The surface this binder covers belongs to a LIM zinc-binding domain-containing protein from Gamasina. It runs from an acidic stretch, past a short helix and an exposed strand edge, to a cluster of hydrophobic side chains.

Target sequence: MNDTCPGCKKKVSGQTVTALKRNWHPPCFVCKKCAQSLLGKDEFMEQQNQPYCKECYHNTFSPKCAKCNEAIKEKCVTAMDKTWHPEHFQCAKCSKPIDVCSKLKIAQSKPYHNECECEVA

Starting minibinder, 81 residues: NIQLLINELYKRFLKFQDKINDMIKKKYNEENKDDVPIREKIGYEEFKKLLLKKIDKEDSEEEAIEKFEEIKEEYKKKILP

Co-folded model of the target and the binder:
């Protein structure tokens, strides 16, 4: 396709790395955010055809937990127009997590387990 | 090359996940319900874990896509009543 290295915008010749449907000079294949080399990495991420190391990808693009403000890498709960680590989306009465399979009650902008659990505890 | 496939399937999964969650949100708005729905989304690491549990190193691209479709269906069943 395009024989220009996306990193330096110069024609690619010699040894190349093929990634993201483009050919890169090996020294140009780096994380867009931190410039860490991605050569020999088992894992790299992509956003808008730009490469990222896994850490920078998550810190930049993954949703942030509304309680701890850290990137959510695995499962997240979307509730109350925010995102949360599952262990941080907690009942306001008992402070235990609210499972997505459990019934949810919202009162005064706070989440609660089903009324039976919150009312009894 | 397996990483490239994982990245491509993850991008497709994000679009699917967004579509399902938009359907749920639209239903809530139309019904004007007081309860805010809990919606589970899975991030890259969980998606990768689920995909790698299903695919084998020797799978063709077509076989991997079939297993990816299973993940989509499992997510849909968990999220939609």
């Amino acid at each position: 396709m395009n024989d220009t290295c996306p990193g330096c915008k110069k024609k690619v010749s010699g040894q190349t790395v093929t990634a993201l449907k483009r050919n890169w000079h090996p020294p140009c294949f780096v994380c867009k955010k931190c410039a860490q080399s991605l050569l020999g990495k088992d894992e790299f991420m992509e956003q808008q055809n730009q490469p990222y190391c896994k850490e920078c990808y998550h810190n930049t693009f993954s949703p942030k937990c509304a309680k701890c403000n850290e990137a959510i890498k695995e499962k997240c709960v979307t509730a109350m127009d925010k995102t949360w680590h599952p262990e941080h989306f907690q009942c306001a009465k008992c402070s235990k997590p609210i499972d997505v399979c459990s019934k949810l009650k919202i009162a005064q902008s706070k989440p609660y387990h089903n009324e039976c659990e919150c009312e009894v505890a | 090359n397996i990483q490239l496939l994982i990245n491509e399937l993850y991008k497709r999964f994000l679009k699917f996940q967004d579509k399902i969650n938009d359907m749920i949100k639209k239903k809530y708005n139309e019904e004007n319900k007081d309860d805010v729905p809990i919606r589970e989304k899975i991030g890259y690491e969980e998606f990768k874990k689920l995909l790698l549990k299903k695919i084998d190193k020797e799978d063709s691209e077509e076989e991997a896509i079939e297993k990816f479709e299973e993940i989509k269906e499992e997510y849909k069943k968990k999220i939609l009543p």

The binder's first helix lies against target E43, F44 and E46, and its second reaches target K54 and H58. Between these helices, a short binder strand pairs with target C76 and T78, and the preceding loop meets target F89 and V100. All structures and binding effects here are computed, not measured, and may be mistaken.

## Candidate 1: two loops

Is V36S+I38A+G43T predicted to bind more or less avidly than the starting design, our first running best? Less avidly.

Binder I38 rests on target F89, V100 and L104, binder G43 makes a backbone hydrogen bond with target E74, and binder V36 has no steady partner. Alanine plausibly gives up too much hydrophobic packing, but the variant cannot be placed reliably and no mutation is isolated.

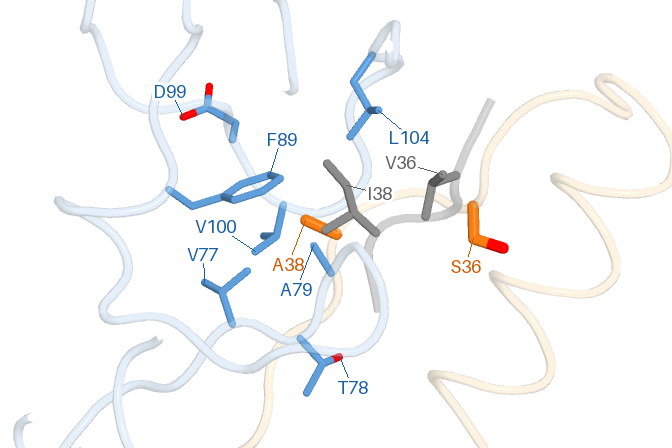
I38A and V36S, old side chains gray and new ones orange, with target V77, F89, V100 and L104 in blue. Throughout, dashed lines are the polar contacts of just the one model drawn; the discussion ignores those that don't recur across predictions.

## Candidate 2: fewer polar groups

Would you expect K11M+R39M+Y44F to keep, gain or lose binding? It is likely to lose a great deal.

Binder K11 forms a salt bridge with target E46, binder R39 lies against target T78, and binder Y44 against target M45 and H58. Methionine cannot make that bridge, and phenylalanine lacks tyrosine's hydroxyl. Without a trustworthy model of the new complex, we cannot tell which change matters.

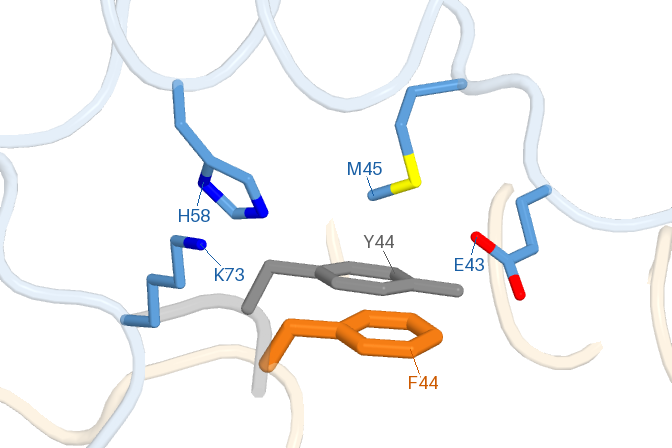
Binder Y44F with target E43, M45, H58 and K73.

## Candidate 3: the strand's arginine

Suppose I claim that R39L binds better than the running best: do you agree? The prediction disagrees; it binds worse.

Binder R39 both pairs its backbone with target T78 and packs against it. Leucine could keep the backbone bond, yet no dependable binding arrangement emerges. Arginine's length or charge may suit this site better.

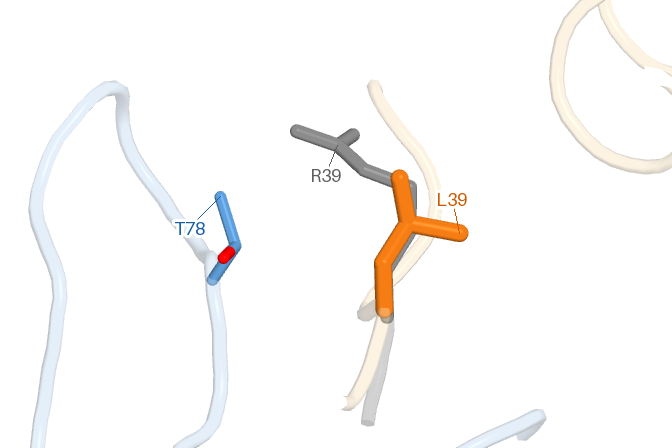
R39L beside target T78.

## Candidate 4: a lysine moves

Does V36A+K41L+Y44K hold the target more or less tightly than the running best? Far less tightly, by prediction.

Binder K41 pairs with and leans on target C76, while binder V36 has no lasting contact. Y44K replaces the ring against target M45 and H58 with a flexible, charged chain. That could be costly, though the mutations come together and the new contacts are uncertain.

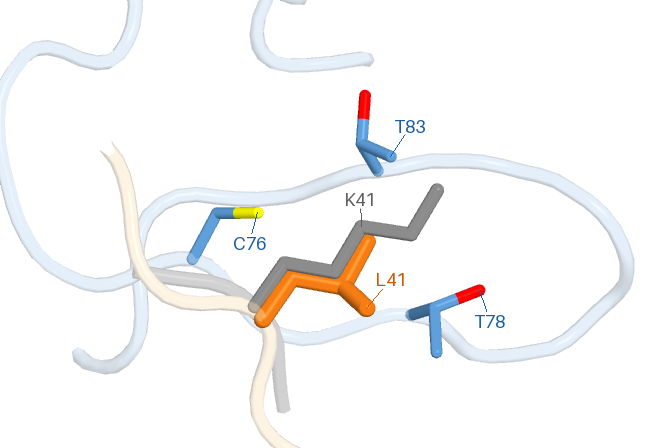
K41L with target C76, T78 and T83.

## Candidate 5: two tyrosines and a threonine

Can you tell me whether N7Y+R39T+E45Y should keep, gain or lose binding? A large loss is expected.

Binder E45 bridges to target K54 and hydrogen-bonds to target H58, and tyrosine cannot supply its charge. The binder also gives up the N7 amide, bonded to the backbone of target F44, and its arginine on target T78. Any of these may contribute; the variant finds no convincing placement.

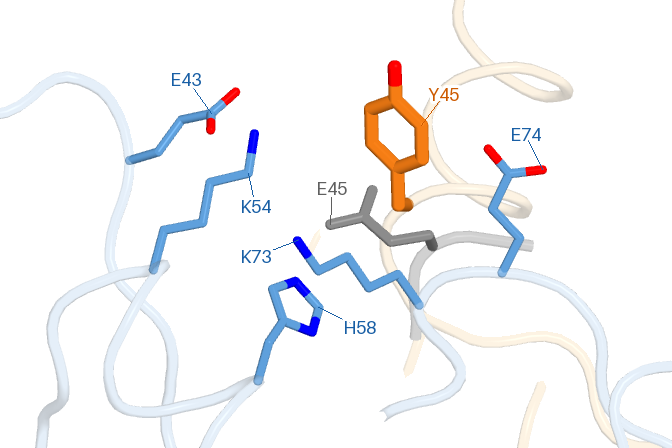
E45Y among target K54, H58, K73 and E74.

## Candidate 6: three charged positions

K11H+R39L+E45D improves on the running best: agree or disagree? Disagree; its computed binding is worse.

R39L is already unfavorable alone. Mostly neutral histidine may also weaken the bridge to target E46, and the shorter aspartate may struggle to reach target K54, but the modelled complex is too uncertain to confirm either.

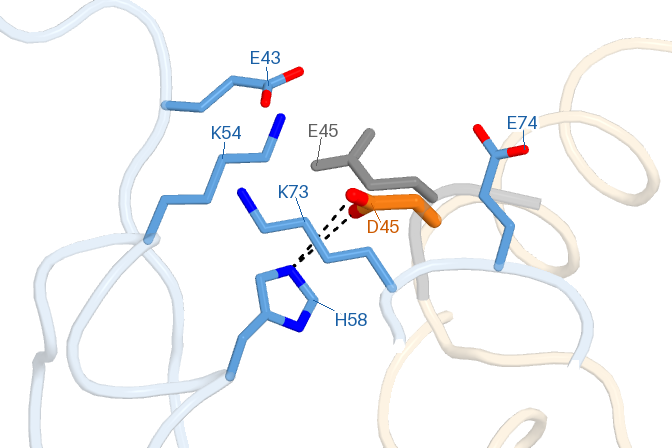
E45D with target K54, H58, K73 and E74.

## Candidate 7: an acid in the first helix

Will N7E bind more or less avidly than the running best? Less avidly, the prediction says.

Binder N7 hydrogen-bonds to the backbone of target F44. Glutamate cannot donate a hydrogen bond as an amide can, and it brings negative charge toward target E43 and E46. This explanation rests on chemistry, since the variant has no reliable bound structure.

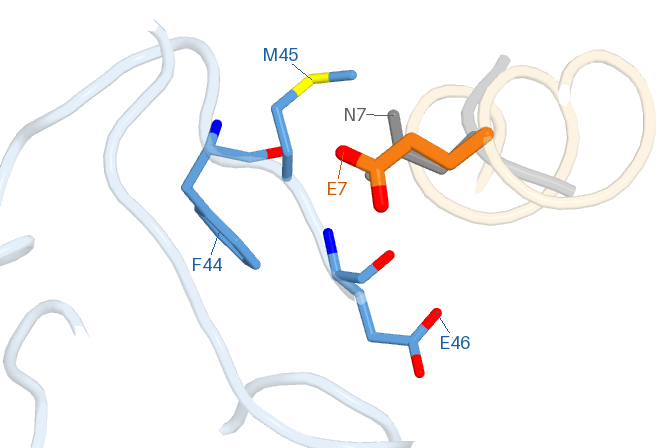
N7E beside target F44, M45 and E46.

## Candidate 8: helix start and loop

What should Q3R+L4P+I38L do to binding: preserve, strengthen or weaken it? It is predicted to weaken it.

Binder Q3 and L4 engage target E43 and F44, and proline may disturb the helix that presents them. I38L shifts a side-chain branch within the target's hydrophobic cluster. With the new arrangement unresolved, both remain possible causes, as does the added arginine.

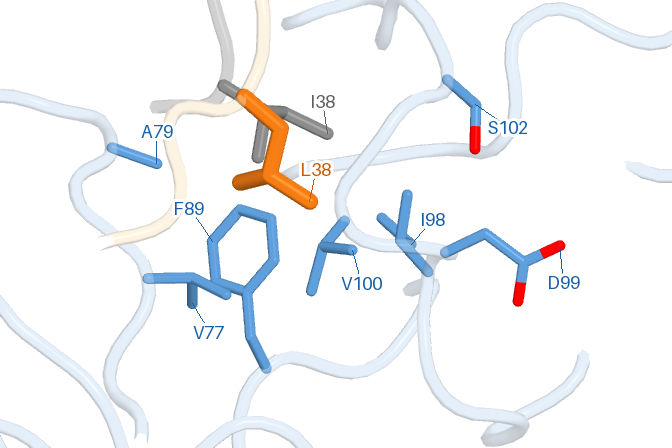
I38L among target V77, A79, F89, I98 and V100.

## Candidate 9: a shorter acid

Would you agree that E40D makes a better binder? The computation says it makes a worse one.

Binder E40 forms a salt bridge with target K75 and touches target V100. Aspartate keeps the charge but offers less nonpolar surface, which may fit poorly beside that valine. Its own contacts cannot be established.

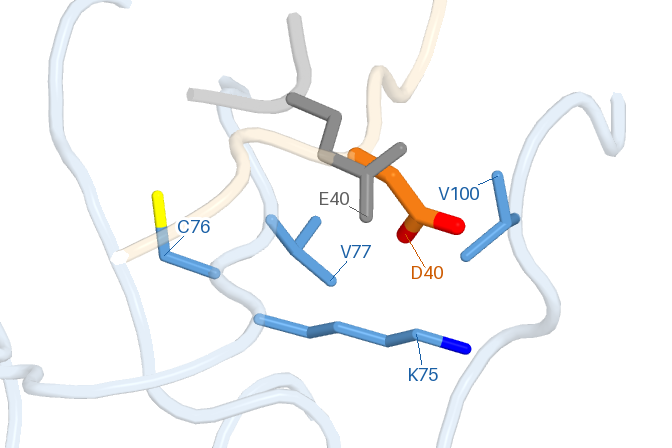
E40D with target K75, C76, V77 and V100.

## Candidate 10: two aromatic mutations

Is N7Y+Y44F expected to keep, gain or lose binding? It is likely to lose binding.

A bulky ring replaces the binder amide at the backbone of target F44, and the binder ring on target M45 and H58 loses its hydroxyl. Neither mutation is tested alone, and no firm structure tells their effects apart.

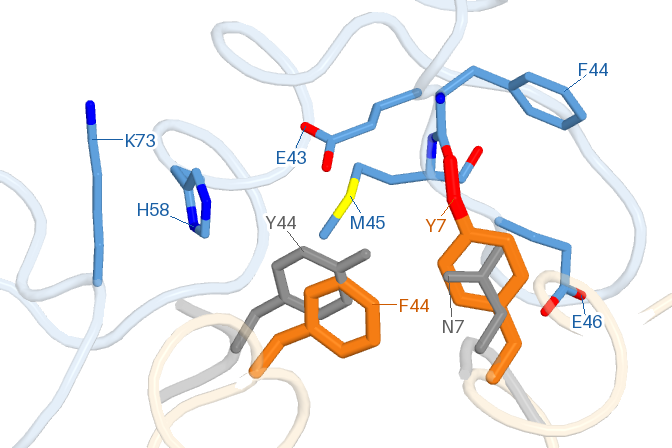
Binder N7Y and Y44F with target E43, F44, M45, E46 and H58.

## Candidate 11: loop and second helix

Does P37L+E45F bind more or less strongly than the running best? Its predicted binding is much weaker.

Binder P37 only grazes target T78, whereas binder E45 engages target K54, H58, K73 and E74. Losing the carboxylate is a reasonable suspect, as with E45Y, though removing proline could also loosen the loop. Where this variant sits is unclear.

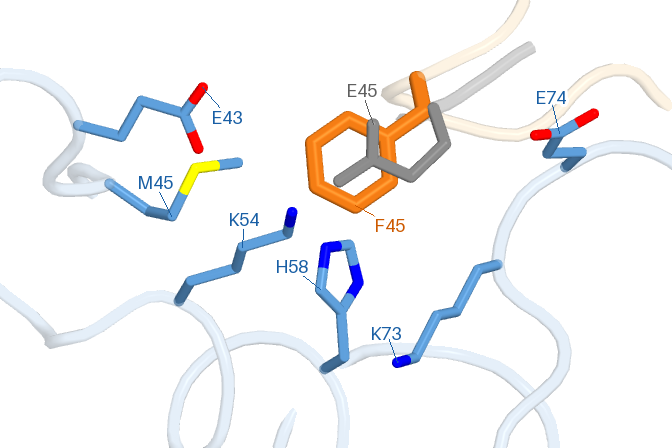
E45F among target K54, H58, K73 and E74.

## Candidate 12: neighboring phenylalanines

If I say E40F+K41F outdoes the running best, should you agree? No; it is modelled to bind worse.

Binder E40 and K41 meet target K75, V100 and C76. Two large rings might crowd the paired strands, although the variant yields no credible complex in which to check this.

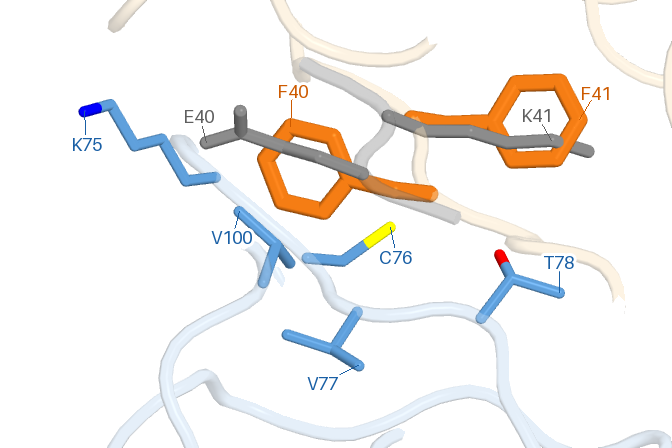
K41F and E40F laid onto the earlier design's pose, with target K75, C76, T78 and V100.

## Candidate 13: a longer amide

May I ask whether N7Q binds more or less avidly than the running best? Far more avidly, by prediction, and it becomes the running best.

Binder Q7 keeps the hydrogen bond to the backbone of target F44, adds one to that of target E46, and packs against target M45. One extra methylene apparently lets the amide reach both backbone sites. Glutamate, of similar length, has the opposite effect, which points to the neutral amide itself. The gain comes despite binder K48 now approaching the like-charged target K54.

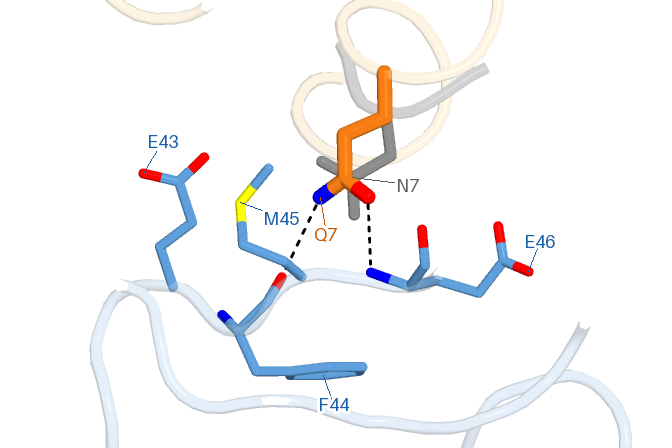
N7Q with target E43, F44, M45 and E46.

## Candidate 14: tyrosines in loop and strand

With Q7 carried forward, should P37Y+E40Y keep, gain or lose binding? It is expected to lose heavily.

In the running best, binder P37 and E40 only brush the target. Binder Y37 now meets target K103, and Y40 meets target V100. Binder V36 gains packing on target L104 and I106, and binder K49 bridges to target E74, while binder R39 loses its packing on target T78. These contacts do not readily explain so large a drop.

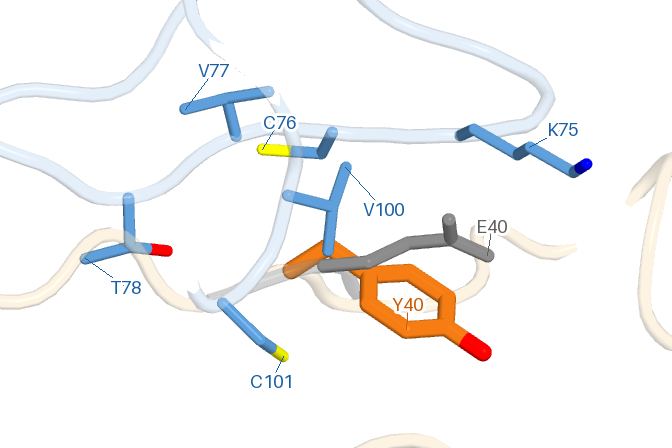
E40Y beside target K75, C76, V100 and C101.

## Candidate 15: a methionine and two acids

Q7M+K11E+Y44E beats the running best: agree or disagree? Disagree; its predicted binding is far worse.

Methionine removes the amide of binder Q7, and K11E reverses the charge facing target E46. Binder Y44, which now hydrogen-bonds to target E43 besides covering M45 and H58, also becomes an acid. Lost bonds and repulsion from this acidic surface are plausible causes, though the variant cannot be positioned with confidence.

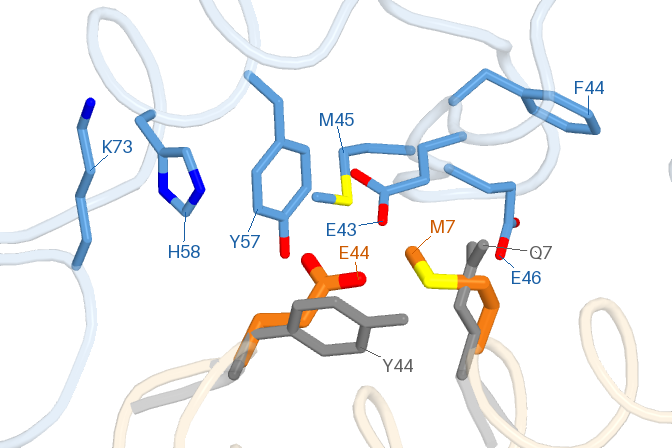
Y44E and Q7M with target E43, F44, M45, E46 and H58.

## Candidate 16: a methionine and a proline

Is Q3M+E40P a tighter or looser binder than the running best? It is predicted to be tighter, and both mutations are carried forward.

Binder M3 stays against target E43 but gives up glutamine's hydrogen bond to the backbone of target D42. Binder P40 settles on target V100 and C101, where glutamate made little contact. Nearby, binder I38 gains target V77, binder K41 gains target P63, and binder K78 no longer lies near the like-charged target K75. Proline may hold the strand in a suitable shape, but its share cannot be separated from methionine's.

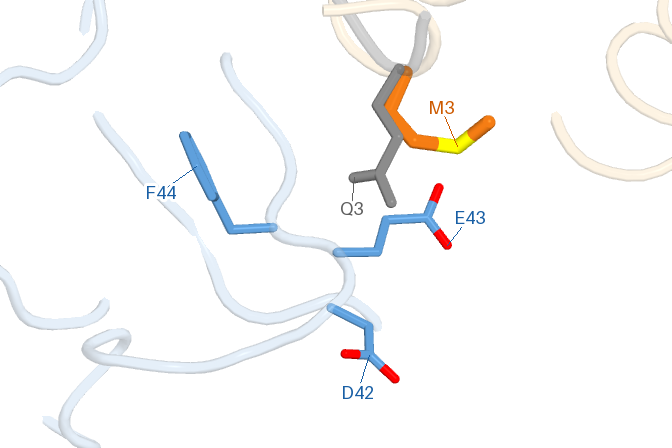
Q3M beside target D42, E43 and F44.

## Candidate 17: the strand and its flanks

Would you expect I38V+K41T+G43L to keep, gain or lose binding? It is likely to gain, and it becomes the running best.

Binder L43 retains glycine's backbone bond to target E74 and adds packing against target P63, I72, E74 and C76. Binder V38 stays in the hydrophobic cluster, trading target A79 and L104 for D99 and a backbone bond to S102. Binder T41 preserves the pairing with target C76. Leucine seems to fill unused space, but the gain belongs to all three together.

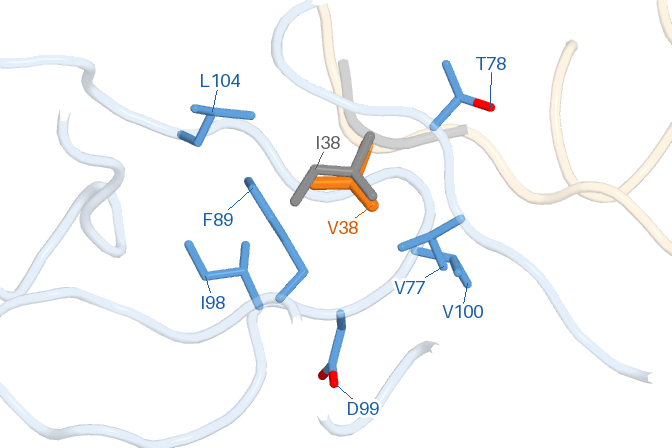
I38V among target V77, F89, I98, D99 and V100.

## Candidate 18: a ring, an amide and a charge reversal

Suppose I claim that L4F+D35N+K48E binds better still: do you agree? The prediction puts it about level, so the running best stays.

Binder F4 gains packing on target F44, while binder N35, like the aspartate before it, scarcely reaches target L104 and I106. Binder K48 is attracted to target E43 and repelled by target K54, and glutamate swaps those roles. Binder Y44 also loses its contacts with target E43. Gains and losses may simply cancel.

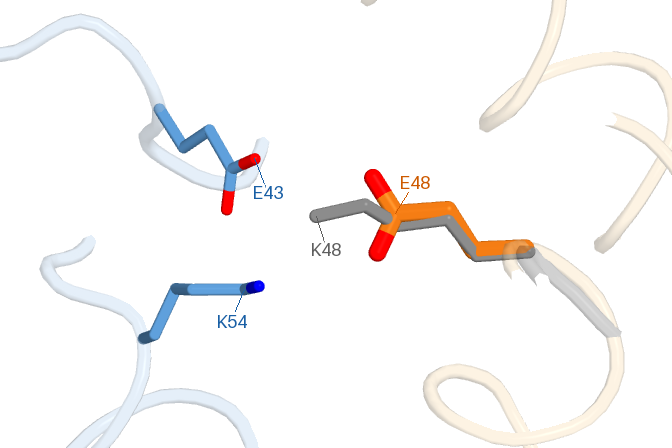
K48E with target E43 and K54.

## What the predictions favor

The best design overall carries Q3M+N7Q+I38V+E40P+K41T+G43L and is predicted to bind far better than the start.

Its sequence: NIMLLIQELYKRFLKFQDKINDMIKKKYNEENKDDVPVRPTILYEEFKKLLLKKIDKEDSEEEAIEKFEEIKEEYKKKILP

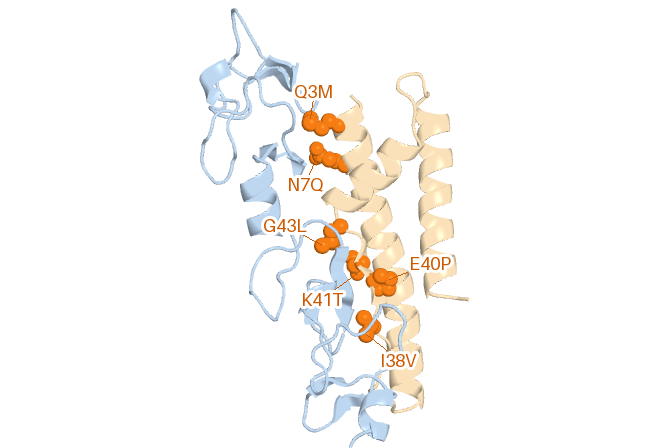
The whole final complex, target pale blue and binder pale orange, with side chains that differ from the start as orange spheres.

In the binder's first helix, the predictions most clearly favor Q7, a neutral amide long enough to bond with the backbone of target F44 and E46. Binder K11 supplies a positive partner for target E46, and M3 covers target E43 and F44.

In the middle, they favor a strand paired with target C76 and T78, carrying R39 and the compact P40 and T41. Aliphatic side chains flank it: binder V38 against target V77, F89, I98 and V100, and binder L43 against target P63 and I72. The new residues here, like M3, are supported only in combination.

In the second helix, they favor keeping binder Y44, with its ring on target M45 and H58 and its hydrogen bond to target E43, and binder E45, whose carboxylate meets target K54 and H58.

Single mutations argue against glutamate at binder position 7, leucine at 39 and aspartate at 40. Combined mutations suggest, less directly, avoiding aromatic rings at 7, 40, 41 and 45, proline at 4, and the loss of K11 or Y44.